Biochemist: The target is a DUF4070 domain-containing protein, with this sequence: MVARGMNKTWFCQASISVADDPEVLDWAARAGCRMIFIGIEAEDIDALTEVNKRLNLKKGASAYQETFDRIHASGIAVLGAFIFGMDSDTPEALFRRAEFMVNSDVDAMQLTTMTPLPGTRLFQRLEEEGRLLYANFPNDWAHYDLTKLVHRPKSMPPDELWDIIRQCTERVYDLRTLKTKARRTLETTGSMEATEFAYRTNINYRNIGLALGTLV

The starting minibinder is: HSISLQSLFQFFLFQLMSGSVSIDLVKLLKKLFREFFEHGGKNFEEFRKEVKKEFKEFIEKHPDEDPEFIEQIYEQFLAFFEELYETMRRRNQ

Backbone model:
Amino acid sequence: MVARGMNKTWFCQASISVADDPEVLDWAARAGCRMIFIGIEAEDIDALTEVNKRLNLKKGASAYQETFDRIHASGIAVLGAFIFGMDSDTPEALFRRAEFMVNSDVDAMQLTTMTPLPGTRLFQRLEEEGRLLYANFPNDWAHYDLTKLVHRPKSMPPDELWDIIRQCTERVYDLRTLKTKARRTLETTGSMEATEFAYRTNINYRNIGLALGTLV
Amino acid sequence: HSISLQSLFQFFLFQLMSGSVSIDLVKLLKKLFREFFEHGGKNFEEFRKEVKKEFKEFIEKHPDEDPEFIEQIYEQFLAFFEELYETMRRRNQ
Repeated sequence: MVARGMNKTWFCQASISVADDPEVLDWAARAGCRMIFIGIEAEDIDALTEVNKRLNLKKGASAYQETFDRIHASGIAVLGAFIFGMDSDTPEALFRRAEFMVNSDVDAMQLTTMTPLPGTRLFQRLEEEGRLLYANFPNDWAHYDLTKLVHRPKSMPPDELWDIIRQCTERVYDLRTLKTKARRTLETTGSMEATEFAYRTNINYRNIGLALGTLV
Repeated sequence: HSISLQSLFQFFLFQLMSGSVSIDLVKLLKKLFREFFEHGGKNFEEFRKEVKKEFKEFIEKHPDEDPEFIEQIYEQFLAFFEELYETMRRRNQ
């Protein structure tokens, strides 16, 4: 577990299995932790298999609510990271993932578009498969500024995937949704500090989406 | 072998949670992202000077924003782009 922001209300990064250790959660809360960042990625098994998230596969998507409940019992909010645009993703799966993010008790959400950054294994794989849209280097590096897809997804055209991700981002970070989540965070954690931290985090991601006109 | 740029990007996003991220700050980050990629990472020292200038001007123009937080974002932004620059240089070789 990696701690951040040690001089104020702080957060840490952990695997989903941290919920199985109530003594660690209680110790973290007493030390000032109010939010735990967990790479949730997706709620379905096909998506979890694609990213090879061993711990998430072990628990299954239906067990996420138990995980949230255990963390909330220590007065700690959950920041979940979700990946959109994996090769196994269909339009239906993407919209289901957005609805899961909205309707579950995850408190704050980082919506990440899968994109091939230079130097990553994903970039290397997509290059080897001939799926980079812009591969005449060095001139084509100008396309890799995170404002558009630079690869061909397997399940749909790149413009369709981008549009669906925009729609999901708008659904997830709708201001009414974020306010409803903040009320729920206070109910489940009993902590105004955790609630304010989770809400500010959601507003930060919303502002990123608004300023870019696209996904984060 | 090398540290994932995705991991560095995630650490950058972590730093954003230590403060309030205004729309104007995100617009600055987007502008600098675009400028880096438009030049193909050819002159990182010139880019470093531009980033420093832009963040200094941002702090001056936004007195209601926390300058310590903005300086932390500046440092993490440069760290990410320095690693990205080195990755792109190796690729271009």

Structural biologist: All structures and binding outcomes here are computed predictions, untested by experiment.

Biochemist: Is a candidate with binder substitutions M17→G, F37→M and E60→K an improvement or a regression?

Structural biologist: Neither; it is predicted to match the parent sequence, which stays. Binder G17 gives up packing on target T201 and Y205, and its backbone hydrogen bonding moves from target R200 to T201 and N204. Binder M37 keeps target W141 and Y144 but loses A142 and D145. Position 60 makes no steady contact either way.

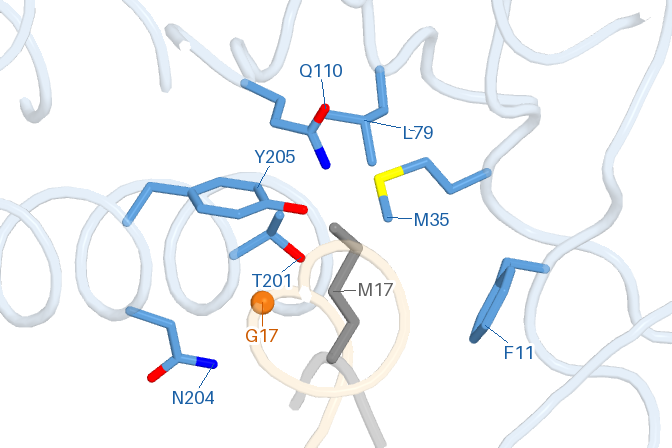
Binder M17→G near target T201, N204 and Y205, with the old side chain gray, the new orange and target residues blue. These views use one predicted model apiece and draw its polar contacts as dashes; the text follows the consensus of the predictions, so the two can differ.

Biochemist: Do F37→A, M88→A and N92→H hurt binding?

Structural biologist: Yes, predicted binding suffers. All three original residues contact target W141, so stripping bulk from around that ring may be costly, but the candidate has no reliable pose to inspect.

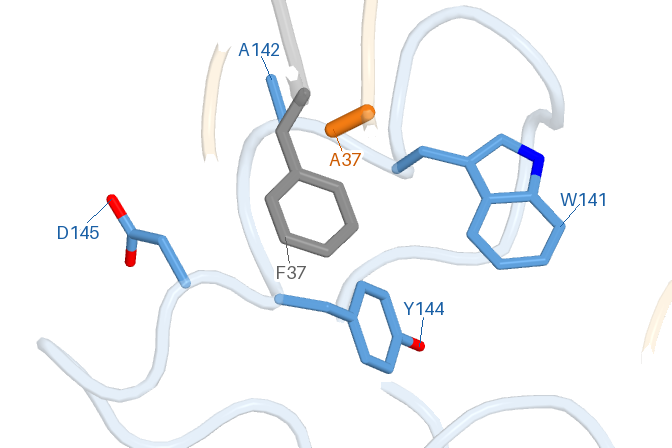
Binder F37→A beside target W141, A142, Y144 and D145.

Biochemist: Which binds more tightly, the parent sequence or a candidate with Q6→V, V21→I and F37→I?

Structural biologist: The parent sequence, by prediction. Its Q6 grazes the target, V21 hydrogen-bonds through its backbone to target N204 and N207, and F37 covers the patch around target W141. Where the replacements sit is uncertain, so the cause is unresolved.

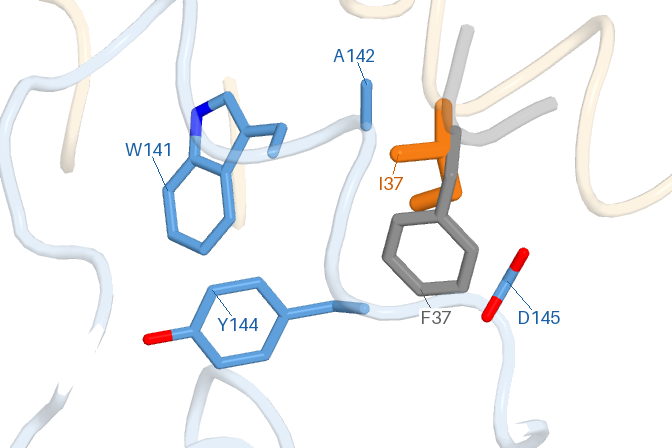
Binder F37→I near target W141, Y144 and D145.

Biochemist: Where does V21→A with K27→E land relative to the parent sequence?

Structural biologist: Below it in predicted binding, with no dependable placement. Alanine may weaken the binder loop's packing on target N204, while glutamate reverses a charge near target A211.

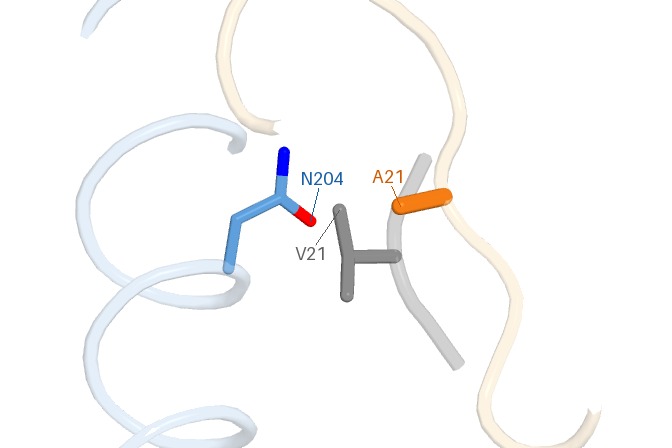
Binder V21→A beside target N204.

Biochemist: Would you estimate that L16→R with F37→M strengthens, weakens or preserves binding?

Structural biologist: Weakens, by this estimate, and the new contacts are unclear. Binder L16 originally makes a backbone hydrogen bond to target N204. Since M37 appears in an earlier neutral candidate, the charged arginine is the likelier culprit.

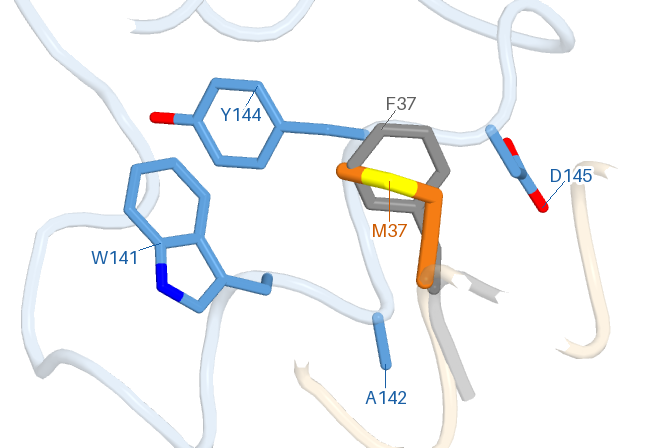
Binder F37→M near target W141, Y144 and D145.

Biochemist: Would you keep or drop L5→M with S20→V?

Structural biologist: Drop it; modelled binding suffers. Binder L5 only brushes the loop around target P118, as S20 does target R200 and N204. Without a trustworthy new pose, those light contacts don't explain the loss.

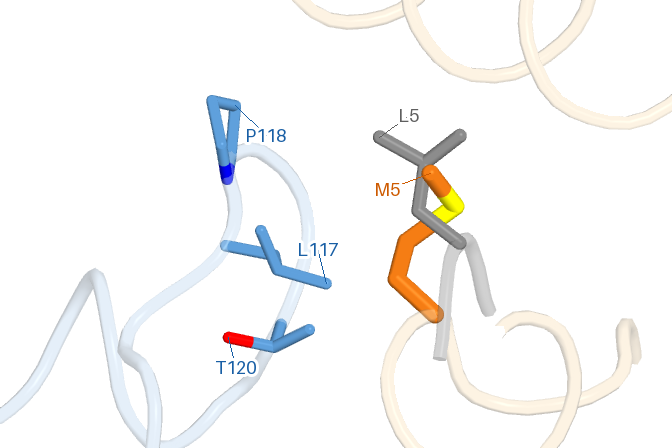
Binder L5→M near target L117, P118 and T120.

Biochemist: Is S20→G with L84→R a step forward or back?

Structural biologist: A predicted step back. Binder L84, in helix 4, rests against target P118, a nonpolar ring that probably suits leucine better than arginine. Glycine may also loosen the binder's loop, though the candidate's position is too uncertain to tell.

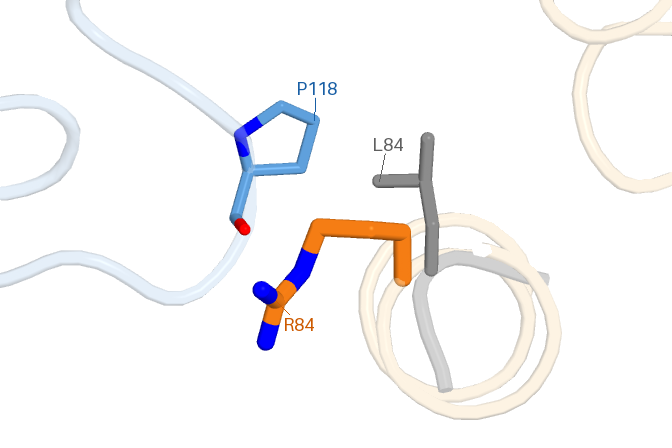
Binder L84→R beside target P118.

Biochemist: Does Q6→E with F33→I harm binding?

Structural biologist: No, predicted binding is essentially unchanged, so the parent sequence stays. Binder position 6 trades light contact with target L117 and T120 for E43, and position 33 moves its packing from target L146 to D145, apparently an even exchange.

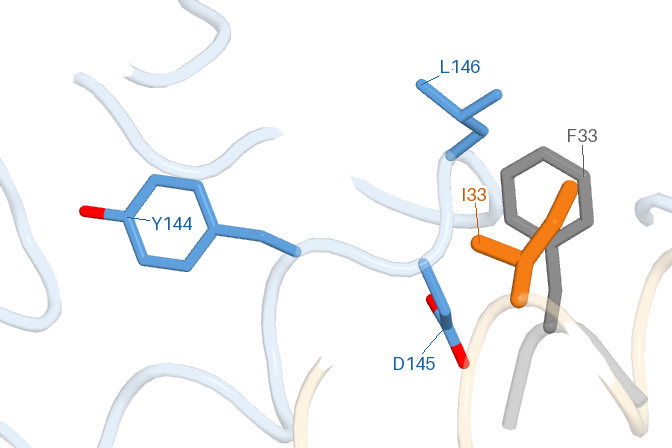
Binder F33→I near target Y144, D145 and L146.

Biochemist: Compare Q6→A plus R34→H with the parent sequence: which binds more tightly?

Structural biologist: The candidate is predicted to, and becomes the parent sequence. In helix 2, H34 hydrogen-bonds to target D145, which arginine only grazes; the shorter side chain may fit that carboxylate better. Binder A6 just brushes target T120. The new bond is a plausible cause, but neither substitution is tested alone.

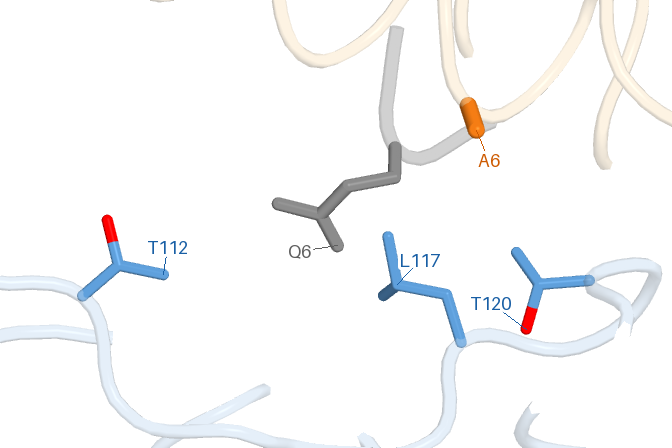
Binder Q6→A near target T112, L117 and T120.

Biochemist: Where does F37→M with E38→A land?

Structural biologist: Above the parent sequence in predicted binding, so both carry forward. Binder M37 loses target P118 but retains packing on W141, Y144 and D145 and a backbone hydrogen bond with A142. Binder position 38 still only skims target A142. These contacts don't explain the gain.

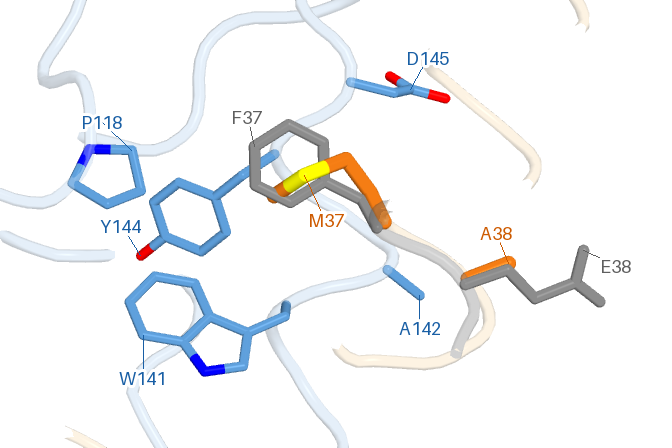
Binder F37→M and E38→A near target W141, A142, Y144 and D145.

Biochemist: What is your estimate for F14→N, S20→N and R91→H: stronger, weaker or preserved binding?

Structural biologist: Stronger, by this estimate, and all three join the parent sequence. Binder N14 still packs against target F11 and F37 and adds a hydrogen bond to Q110. Binder H91 replaces a salt bridge to target E127 with a hydrogen bond and lies against F137 and W141, aromatic neighbours that may suit its ring. Binder N20 stays peripheral. The pose also shifts, making credit hard to assign.

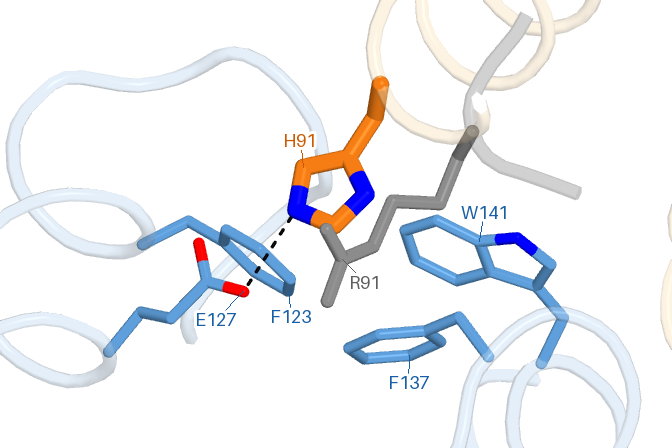
Binder R91→H near target E127, F137 and W141.

Biochemist: Would you keep H34→Y, M37→G and Q72→E?

Structural biologist: Drop them; predicted binding falls. Binder Y34 packs against target T147 instead of hydrogen-bonding to D145, G37 has no side chain to cover target W141 and Y144, and E72 loses target M6. The binder shifts, and any of these losses could contribute.

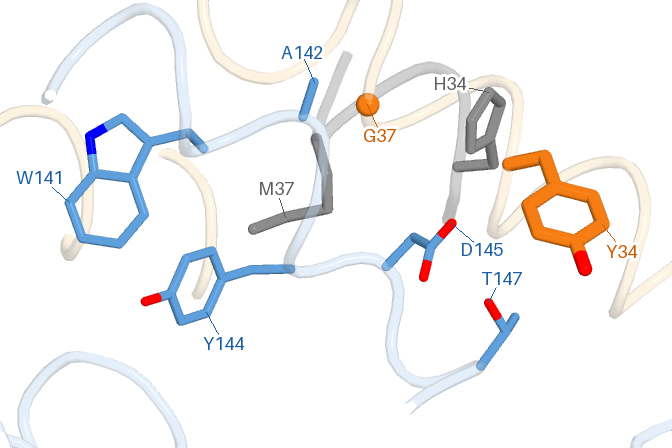
Binder M37→G and H34→Y near target W141, Y144, D145 and T147.

Biochemist: Is M37→A with N92→Y an improvement or a regression?

Structural biologist: A predicted regression. Binder A37 contacts target W141 and A142 but no longer Y144 or D145. Binder Y92 exchanges a hydrogen bond to target W141 for packing on it and F123. In the shifted pose, that packing apparently cannot offset the losses.

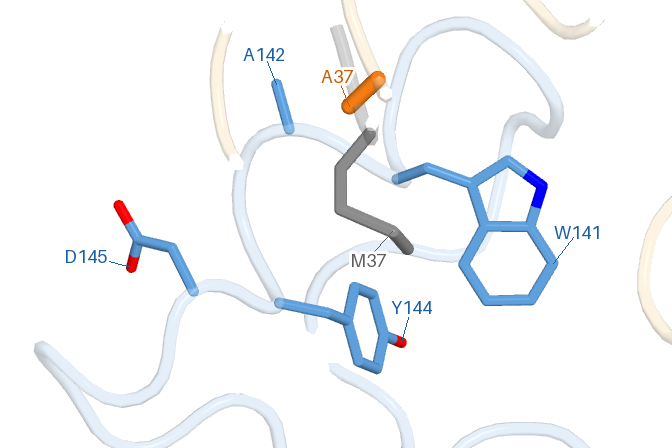
Binder M37→A near target W141, A142, Y144 and D145.

Biochemist: Does I23→W with M37→H hurt binding?

Structural biologist: Yes, as modelled. Binder W23 leaves target I208 for N207 and L210, while H37 keeps methionine's contacts and adds a hydrogen bond to the target Y144 backbone. Binder N14 loses its bond to target Q110, but the contacts give no clear explanation.

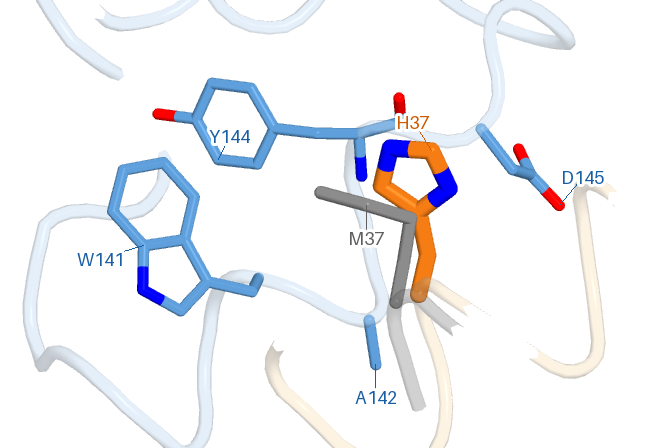
Binder M37→H near target W141, A142, Y144 and D145.

Biochemist: Which binds more tightly, F33→W with N92→I or the parent sequence?

Structural biologist: The candidate, by prediction, so it becomes the parent sequence. Binder W33 keeps packing on target D145 and L146 and hydrogen-bonds to the Y144 backbone, presumably through the ring NH that phenylalanine lacks. Binder I92 trades a hydrogen bond to target W141 for nonpolar contact with P138. Either could help. The pose shifts, and binder N14 loses its bond to target Q110, suggesting that bond is dispensable.

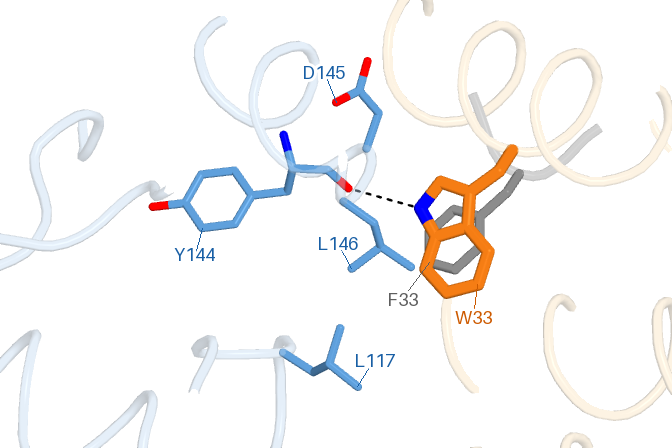
Binder F33→W near target Y144, D145 and L146.

Biochemist: Where does L5→P with M17→G land?

Structural biologist: Below the parent sequence, as computed. Binder P5 firms up a light contact with target G119, but G17 loses packing on target T201, N204 and Y205, leaving backbone hydrogen bonds. Proline and glycine may also destabilize helix 1. An earlier candidate tolerates G17, so context seems to matter.

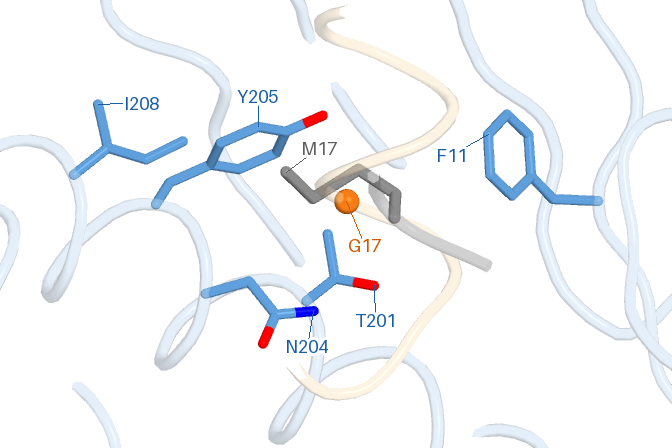
Binder M17→G near target T201, N204 and Y205.

Biochemist: Do you expect M17→G, V26→A and T87→G to strengthen, weaken or preserve binding?

Structural biologist: Weaken it greatly, by this estimate. Binder G17 again sheds its packing, A26 keeps target I208 but loses A211, and G87 now only grazes target P118. The pose shifts, and the binder's loop loses hydrogen bonds to target N204 and N207. Trimming side chains on three helices together probably removes too much support.

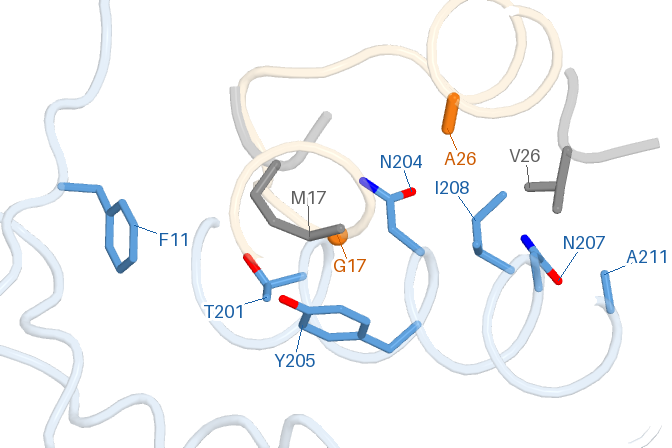
Binder M17→G and V26→A near target N204, Y205, I208 and A211.

Biochemist: Would you keep or drop L5→P, S7→R and L13→F?

Structural biologist: Drop them; predicted binding is far worse. Binder F13 packs more fully against target Q110 and Y205, but P5 stays marginal and R7 loses a light contact with target E43. Binder F9 also loses target L117, and binder M17 loses target R200 and T201. Proline or the added bulk may disturb how helix 1 sits.

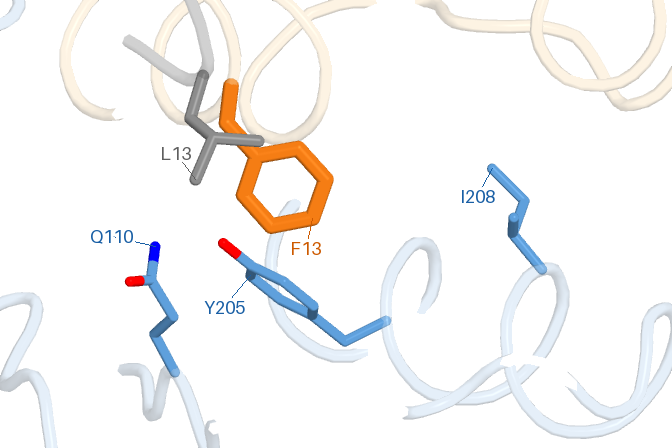
Binder L13→F near target Q110, Y205 and I208.

Biochemist: Which design is best overall?

Structural biologist: The one carrying Q6→A, F14→N, S20→N, F33→W, R34→H, F37→M, E38→A, R91→H and N92→I. It has a confidently modelled interface and is predicted to bind far better than the start. Its sequence is: HSISLASLFQFFLNQLMSGNVSIDLVKLLKKLWHEFMAHGGKNFEEFRKEVKKEFKEFIEKHPDEDPEFIEQIYEQFLAFFEELYETMRRHIQ

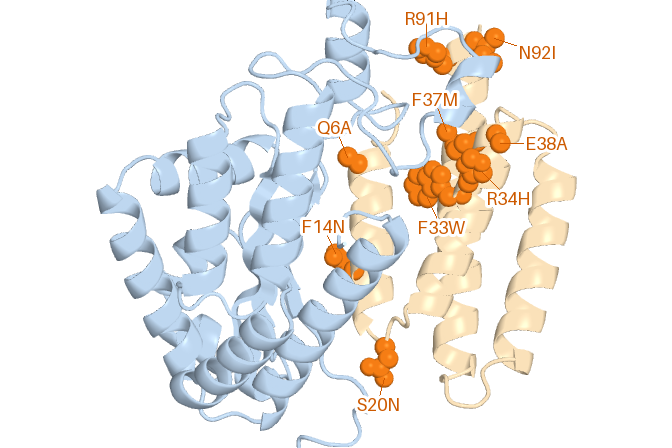
The whole final complex, with the target pale blue, the binder pale orange and side chains that differ from the start as orange spheres.

Biochemist: What does this target want from a binder?

Structural biologist: The predictions favor covering the target's W141 to L146 stretch from helix 2, with a hydrogen-bonding aromatic at binder position 33, histidine at 34 for target D145, and a sizeable nonpolar residue, methionine or phenylalanine, at 37. In helix 4, they favor nonpolar residues at 84, 88 and 92 against target P118, W141 and P138, with histidine at 91 beside target E127.

Along the target's R200 to L212 helix, they favor nonpolar packing from binder M17, V21, I23 and V26, plus backbone hydrogen bonds from the binder's loop. Binder F9 covers target L117 and L146, while binder Q10 hydrogen-bonds to target Q110.

Candidates with tiny residues at 37, proline at 5, arginine at 84 or several trimmed packing residues are predicted to fare worse. Because every substitution comes with others, these preferences remain inferences from combinations.